# Side-chain replacements in a nanobody against 4-hydroxyphenylacetate 3-monooxygenase reductase

The target is the reductase component of 4-hydroxyphenylacetate 3-monooxygenase.

Target sequence: MPVLDPKQLAFRNAMAHMTAAVNVITSNGPAGRCGITATAVCSVTDSPPTLMVCVNRNSALNPVFKGNGQLCINVLGGEHEDVARHFAGMTGVAMDQRFGLHPWRDGRQALPVLEDALASLQGRITEVQEIGTHSVMLVELDEISVREQGDSLVYFSRCFHRLQHPCPAA

Starting nanobody, numbered sequentially: DVQLVESGGGVVQPGGSLRLSCVASGYSLIFNLMGWYRQAPGKEREKVAHISRDGSTDYADSAKGRFTISRDESKNTVYLQMNSLRPEDTAAYYCRAIDADDFGDYWGQGTLVTVSS

Folding the sequences together gives this model.
Amino acid sequence: MPVLDPKQLAFRNAMAHMTAAVNVITSNGPAGRCGITATAVCSVTDSPPTLMVCVNRNSALNPVFKGNGQLCINVLGGEHEDVARHFAGMTGVAMDQRFGLHPWRDGRQALPVLEDALASLQGRITEVQEIGTHSVMLVELDEISVREQGDSLVYFSRCFHRLQHPCPAA
Amino acid sequence: DVQLVESGGGVVQPGGSLRLSCVASGYSLIFNLMGWYRQAPGKEREKVAHISRDGSTDYADSAKGRFTISRDESKNTVYLQMNSLRPEDTAAYYCRAIDADDFGDYWGQGTLVTVSS
Repeated sequence: MPVLDPKQLAFRNAMAHMTAAVNVITSNGPAGRCGITATAVCSVTDSPPTLMVCVNRNSALNPVFKGNGQLCINVLGGEHEDVARHFAGMTGVAMDQRFGLHPWRDGRQALPVLEDALASLQGRITEVQEIGTHSVMLVELDEISVREQGDSLVYFSRCFHRLQHPCPAA
Repeated sequence: DVQLVESGGGVVQPGGSLRLSCVASGYSLIFNLMGWYRQAPGKEREKVAHISRDGSTDYADSAKGRFTISRDESKNTVYLQMNSLRPEDTAAYYCRAIDADDFGDYWGQGTLVTVSS
């Protein structure tokens, strides 16, 4: 019988209240082309520009990111819920077909980059630490693109929401 | 860790029925989606049916009208009722679940369904 850990459940419920930007993390290289929807992305420092990404160790894509050693963070706009759902596996569309449903371009080293992302951040995995169920990957960024305007796609209470930009006038 | 364990596969004659079950176990059993996929020999794995957290369902064209996905939340179990089975339904059937918090993608080991006379 399953044994529920109340502390783990409380932690997950608390994290569901911490509103997060929605991203699609993409890669390409010797281990293949892939992408996953993720919210566990955090700025670390700008000197040099570095972020961290947490990837579930049970994901079939975890070894692909590690094998390629590089990735792109594609920050999703409010219009991109369908992209988020595809790369979260929620629509049943096969991996290679997902890249055909929206405009993607080849970035550095053939990394898939979403053409109309709010931001795209391409970089190299410089360090990986295994913590519990996840790999924490430090990514030093080589190329950064920022879209001037757009709504954000966020995840709050386990639902996707569109966050309007600019802030509504008072 | 989340584990998905399928059961209910077997050998059945054309026109028969089977009910597949998938029990999810682990510490955080909150899923955006659970579903069934199948893979026949020499073919790509394909969606059969999904059930979302709000209870809405989605079926492949090949399953509509014959298969029903349902969920028992008290038992962390998803079912696939398969009626009017045909030889082309012969495949390994895999349970899938998508974690609602980290979008973790989990698969079971599969259960074999054989439809033959």

All structures and binding outcomes here are computational predictions, not measurements.

## R96T and D105F

Binder Arg96, in CDR3, lies against target Gly89 and hydrogen-bonds to its backbone, close to the like-charged target Arg98. Binder Asp105 has no lasting contact. With both replaced, the variant scores above the start and becomes the working design.

Thr96 makes no stable contact, while Phe105 covers target Gly89. Binder Leu29 and Ile98 also meet target Leu4 and Met90, respectively. Less repulsion and more nonpolar packing could each contribute.

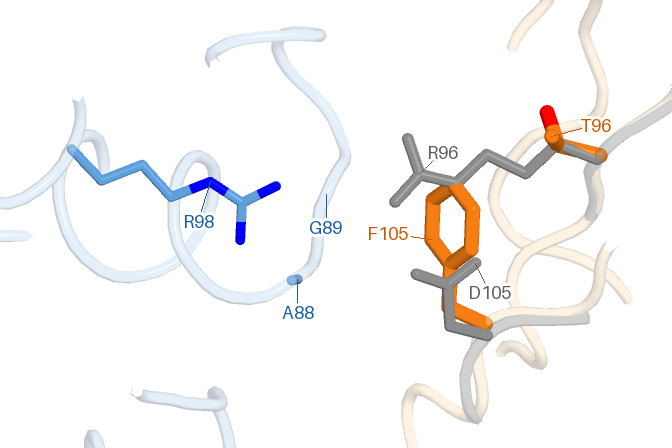
R96T and D105F near target Ala88, Gly89 and Arg98, with old side chains gray, new ones orange and target residues blue. In every panel, a dashed line is a polar contact in that particular model; the description keeps to bonds found in a majority of the models.

## Y27I

Binder Tyr27, in CDR1, rests against target Gln8. Isoleucine scores about the same and is not kept. It reaches target Leu4, but binder Leu29 leaves that residue, and binder Asn32 loses its hydrogen bond to target Tyr155. The gain and losses may cancel.

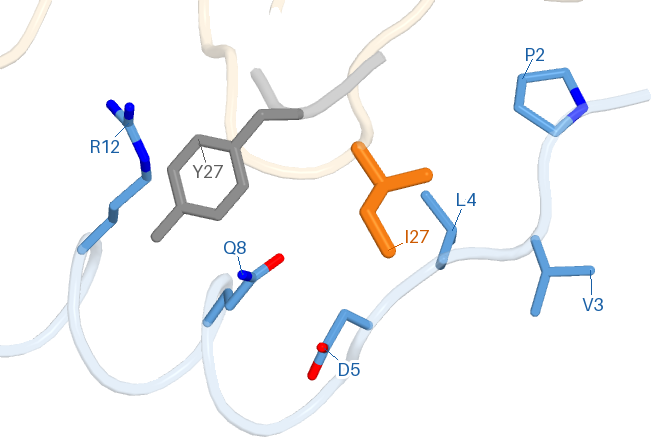
Y27I beside target Val3, Leu4 and Gln8.

## S52E

Binder Ser52, in CDR2, has no regular partner on the target. Glutamate is favored by the calculation and enters the working design.

The longer, acidic side chain forms a salt bridge with target Arg85, on a helix. This pairing probably outweighs the packing lost elsewhere, at target Leu4, Asn58 and Met90.

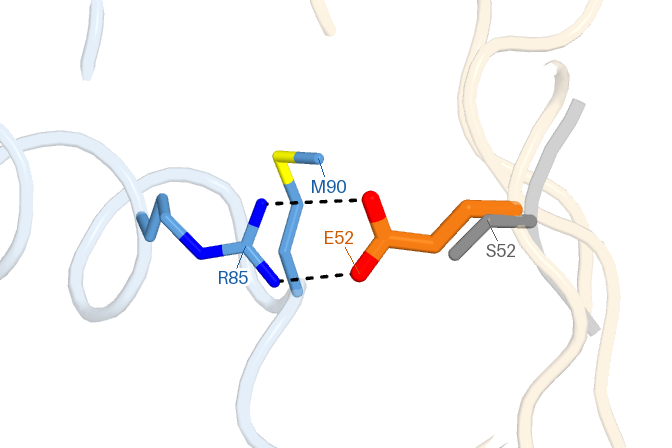
S52E with target Arg85 and Met90.

## Y27M and N32R

Binder Tyr27 now only grazes the target's N-terminal region, and Asn32 hydrogen-bonds to target Tyr155. The double replacement leaves predicted affinity essentially unchanged, so the working design stands.

Met27 brushes target Gln8. Binder Arg32 and Phe103 gain contact with target Met90, a benefit perhaps offset by the lost hydrogen bond and the new positive charge near target Arg85.

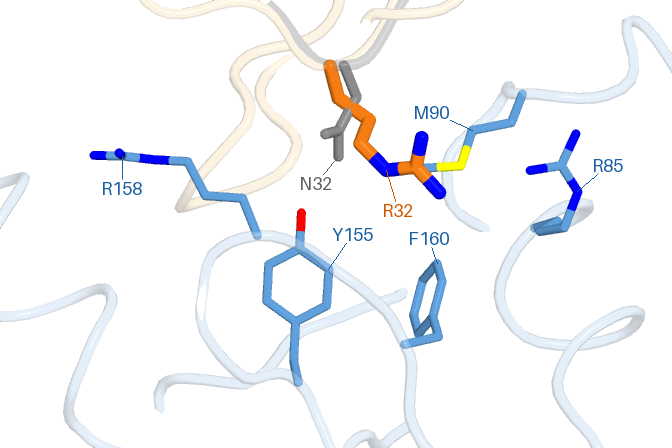
N32R among target Arg85, Met90 and Tyr155.

## S28Q

Binder Ser28 hydrogen-bonds to target Arg12. The predicted effect of glutamine is neutral, and serine stays. Gln28 lies against target Leu9 instead, binder Leu29 regains target Leu4, and binder Phe103 loses target Ala88, in what appears to be an even exchange.

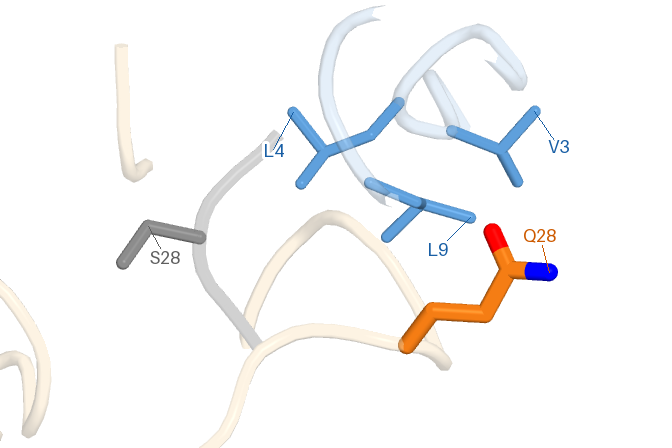
S28Q near target Val3, Leu4 and Leu9, with the old binder superposed on the new pose.

## H50V and D101P

Binder His50, in CDR2, touches target Met90 and hydrogen-bonds to its backbone. Binder Asp101, in CDR3, forms salt bridges with target Arg12 and Arg158. The variant scores far below the working design and is dropped.

It cannot be placed reliably on the target, so its contacts are unknown. Proline may distort CDR3, and valine lacks histidine's hydrogen-bonding side chain, but the trial does not separate these possibilities.

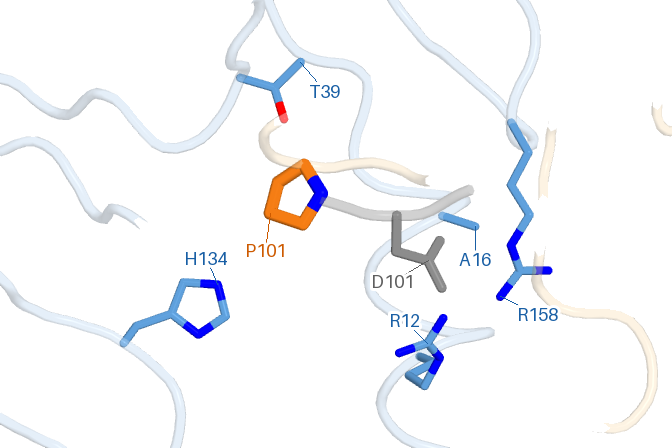
D101P near target Arg12, His134 and Arg158, with the variant superposed on the earlier pose.

## N32I and D58S

Binder Asn32 hydrogen-bonds to target Tyr155, whereas binder Asp58, in CDR2, has no persistent contact. Predicted affinity increases, and both replacements are carried forward.

Ile32 trades the hydrogen bond for packing against target Met90, and Ser58 remains without a partner. A branched hydrocarbon plausibly suits the methionine, although removing the charge at binder position 58 may also matter.

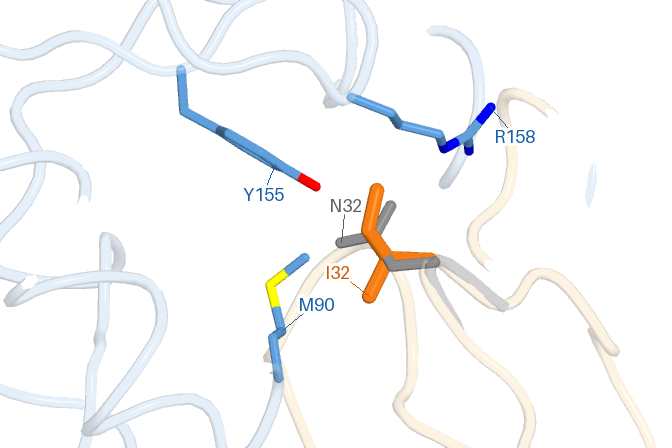
N32I with target Met90, Tyr155 and Arg158.

## Y27L

In the updated working design, Tyr27 leans on target Val3. Leucine scores roughly level with it and is not adopted.

Leu27 contacts target Gln8 and makes a backbone-to-backbone hydrogen bond with target Asp5. Binder Ser28 and Ile30 add hydrogen bonds to target Arg12, and Ile30 also meets target Leu9. These contacts do not explain the absence of a gain.

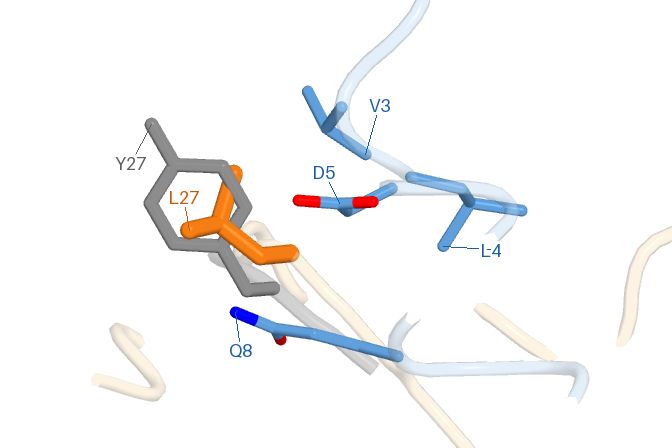
Y27L beside target Val3, Asp5 and Gln8.

## D99A

Binder Asp99, in CDR3, forms a salt bridge with target Arg12. Alanine is disfavored by the calculation, and aspartate is retained.

Ala99 has no stable partner. Binder Leu29 takes the place of Ile30 against target Arg12, and binder Tyr27 leaves target Val3. Since this is a single replacement, the missing charge pair is the likeliest cause.

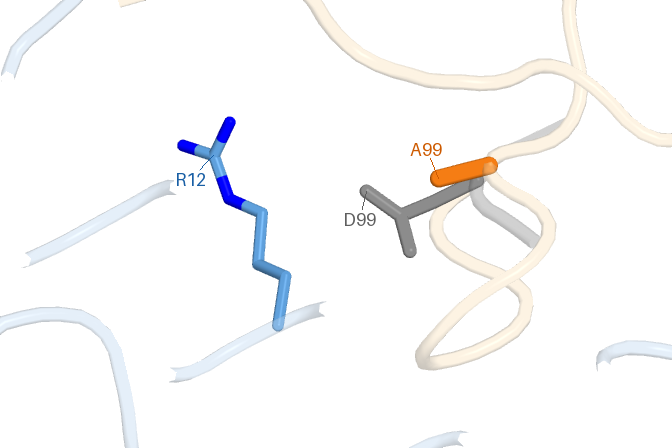
D99A and target Arg12.

## G26Y

Binder Gly26 makes only glancing contact with target Pro2 and Val3. Tyrosine makes little difference to the score and is left out.

Its ring lies across target Pro2, Val3 and Leu4. Neighboring CDR1 residues gain contacts with target Leu4 and Leu9 but lose others with target Val3 and Arg12, suggesting that the loop rearranges without net benefit.

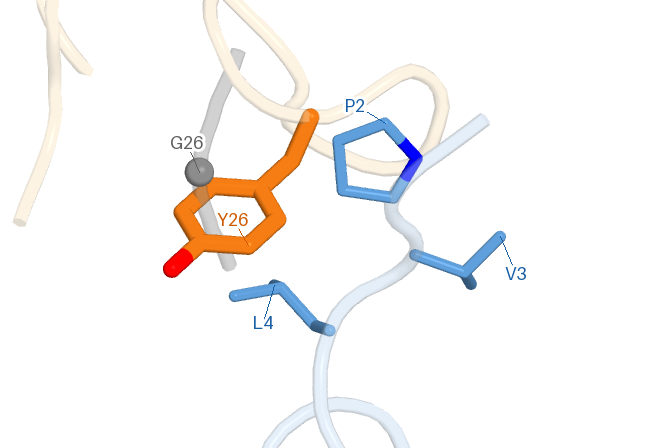
G26Y with target Pro2, Val3 and Leu4, the old binder overlaid on the new pose.

## F105L

Binder Phe105 sits against target Gly89. Predicted affinity holds about steady with leucine, and the working design keeps phenylalanine. Leu105 has no lasting contact, while binder Arg53 gains one with target Arg158. Either the ring contributes little or the new contact may compensate.

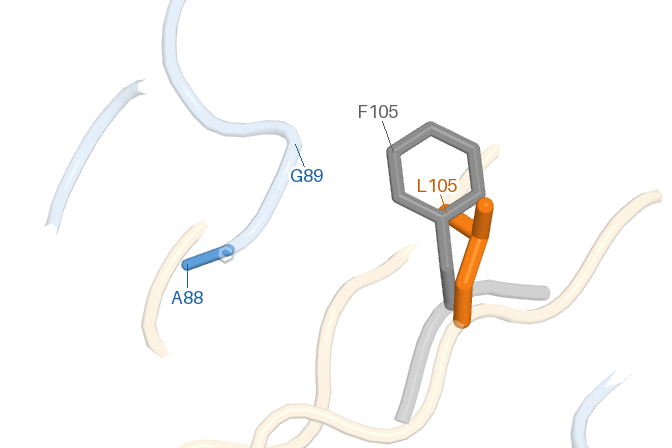
F105L near target Ala88 and Gly89.

## D102N and F103Y

Binder Asp102 hydrogen-bonds to target Asn56 and His134, and binder Phe103 nestles among target Thr37, Ala88, Tyr155 and Phe160. The predicted effect of the two replacements is strongly negative, and neither is kept.

Asn102 still touches target His134 but makes neither hydrogen bond. Tyr103 loses target Ala88, and CDR1 loses contacts with target Val3 and Arg12. This largely strand-built site may require a charged acceptor, lack room for an added hydroxyl, or both.

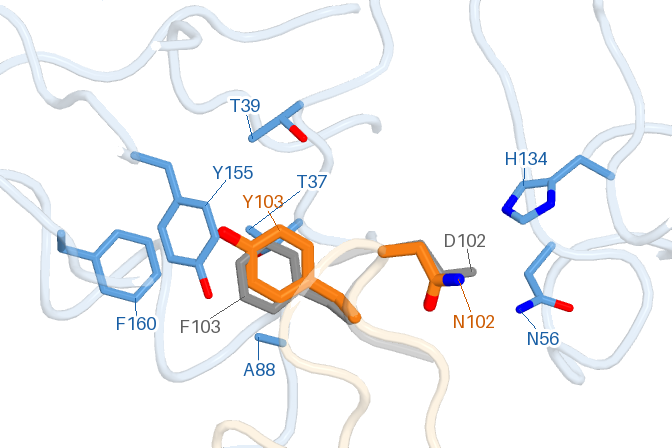
D102N and F103Y among target Thr37, Asn56, Ala88, His134, Tyr155 and Phe160.

## I32N and T96R

This trial restores two starting residues, replacing Ile32, which touches target Met90, and Thr96, which has no regular contact. The variant is inferior by the score and is set aside.

Asn32 both touches target Met90 and hydrogen-bonds to target Tyr155. Binder Arg96 again approaches target Arg98, binder Phe105 leaves target Gly89, and binder Asp1 loses its hydrogen bond to target Asn58. Renewed repulsion is a plausible cause, though it is not isolated from the change at position 32.

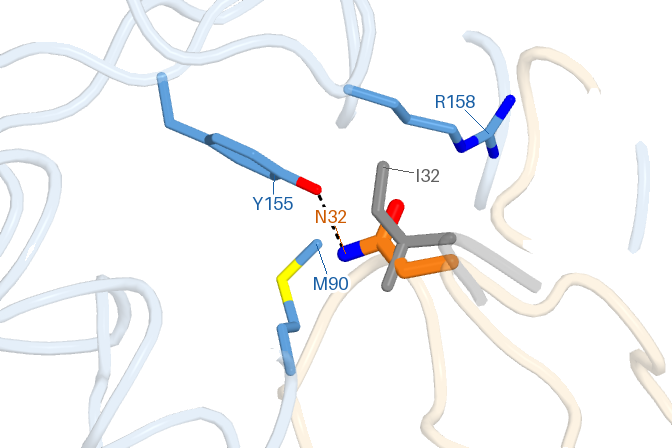
I32N with target Met90, Tyr155 and Arg158.

## G26H and Y27F

Binder Gly26 skims target Pro2 and Val3, and binder Tyr27 rests on the latter. The calculation shows no clear preference for the replacements, so the working design is unchanged.

His26 takes over target Val3, while Phe27 meets target Pro2 through packing and a backbone hydrogen bond. Contacts lost at target Arg12 and Asn58 may balance these gains.

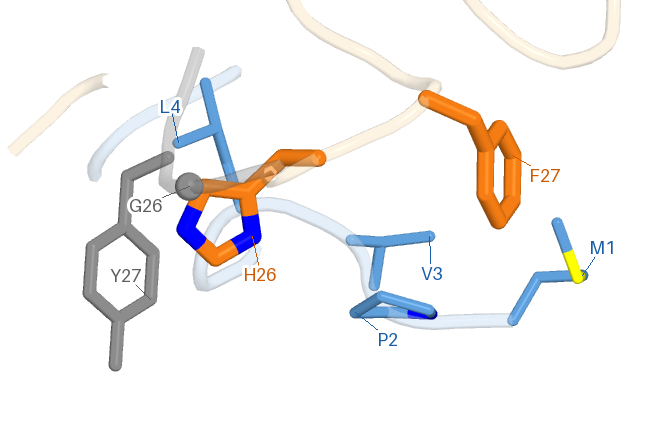
G26H and Y27F beside target Met1 to Leu4, with the old binder superposed on the new pose.

## G26A and D101Y

Binder Gly26 lightly touches the target's N-terminus, and Asp101 pairs with target Arg12 and Arg158. The variant scores on a par with the working design and is not carried forward.

Ala26 remains marginal, while Tyr101 lies against target Phe11, Arg12 and Met15. Other contacts shift around the target's N-terminus, Asn58 and Arg158. Aromatic packing may substitute for the salt bridges, which appear dispensable in this combination.

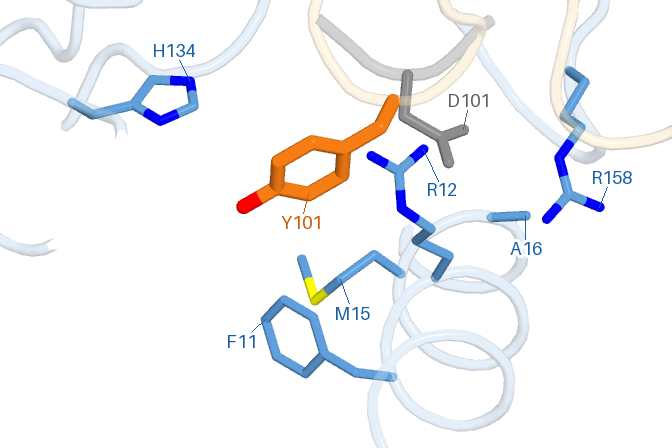
D101Y among target Phe11, Arg12, Met15 and Arg158.

## The design with N32I, S52E, D58S, R96T and D105F

The best design overall carries these five replacements. It scores far above the start, and its interface is predicted with confidence.

Final sequence: DVQLVESGGGVVQPGGSLRLSCVASGYSLIFILMGWYRQAPGKEREKVAHIERDGSTSYADSAKGRFTISRDESKNTVYLQMNSLRPEDTAAYYCTAIDADDFGFYWGQGTLVTVSS

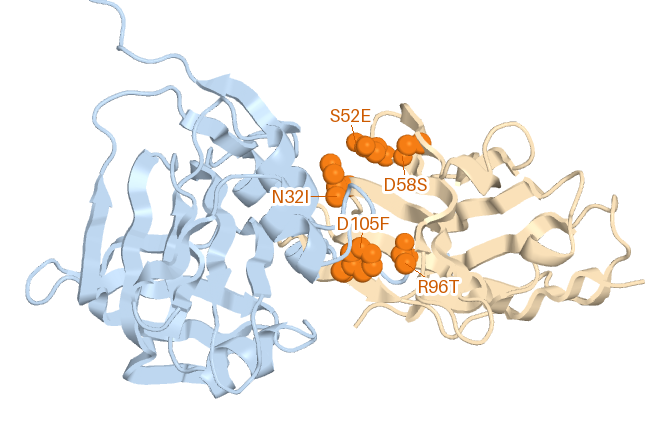
The final complex, with the target pale blue, the binder pale orange and side chains that differ from the start as orange spheres.

## What the predictions favor

The predictions favor an interface centered on CDR3: an acid at binder position 99 facing target Arg12, aspartate at 102 for target Asn56 and His134, and phenylalanine at 103 among target Thr37, Ala88, Tyr155 and Phe160. Position 101 accepts aspartate or, alongside G26A, tyrosine.

Around this core, they favor binder Glu52 opposite target Arg85, with binder Ile32 and His50 against target Met90. A small neutral residue appears to suit binder position 96. Binder Ser58 and Phe105 arrive in favorable pairs without demonstrated benefits of their own, and leucine serves about as well at 105. The replacements tried at binder positions 26 to 28 shift contacts without raising predicted affinity.

The calculations argue against removing the acid at 99, against H50V with D101P, against the seemingly conservative D102N with F103Y, and probably against a positive charge at binder position 96 near target Arg98.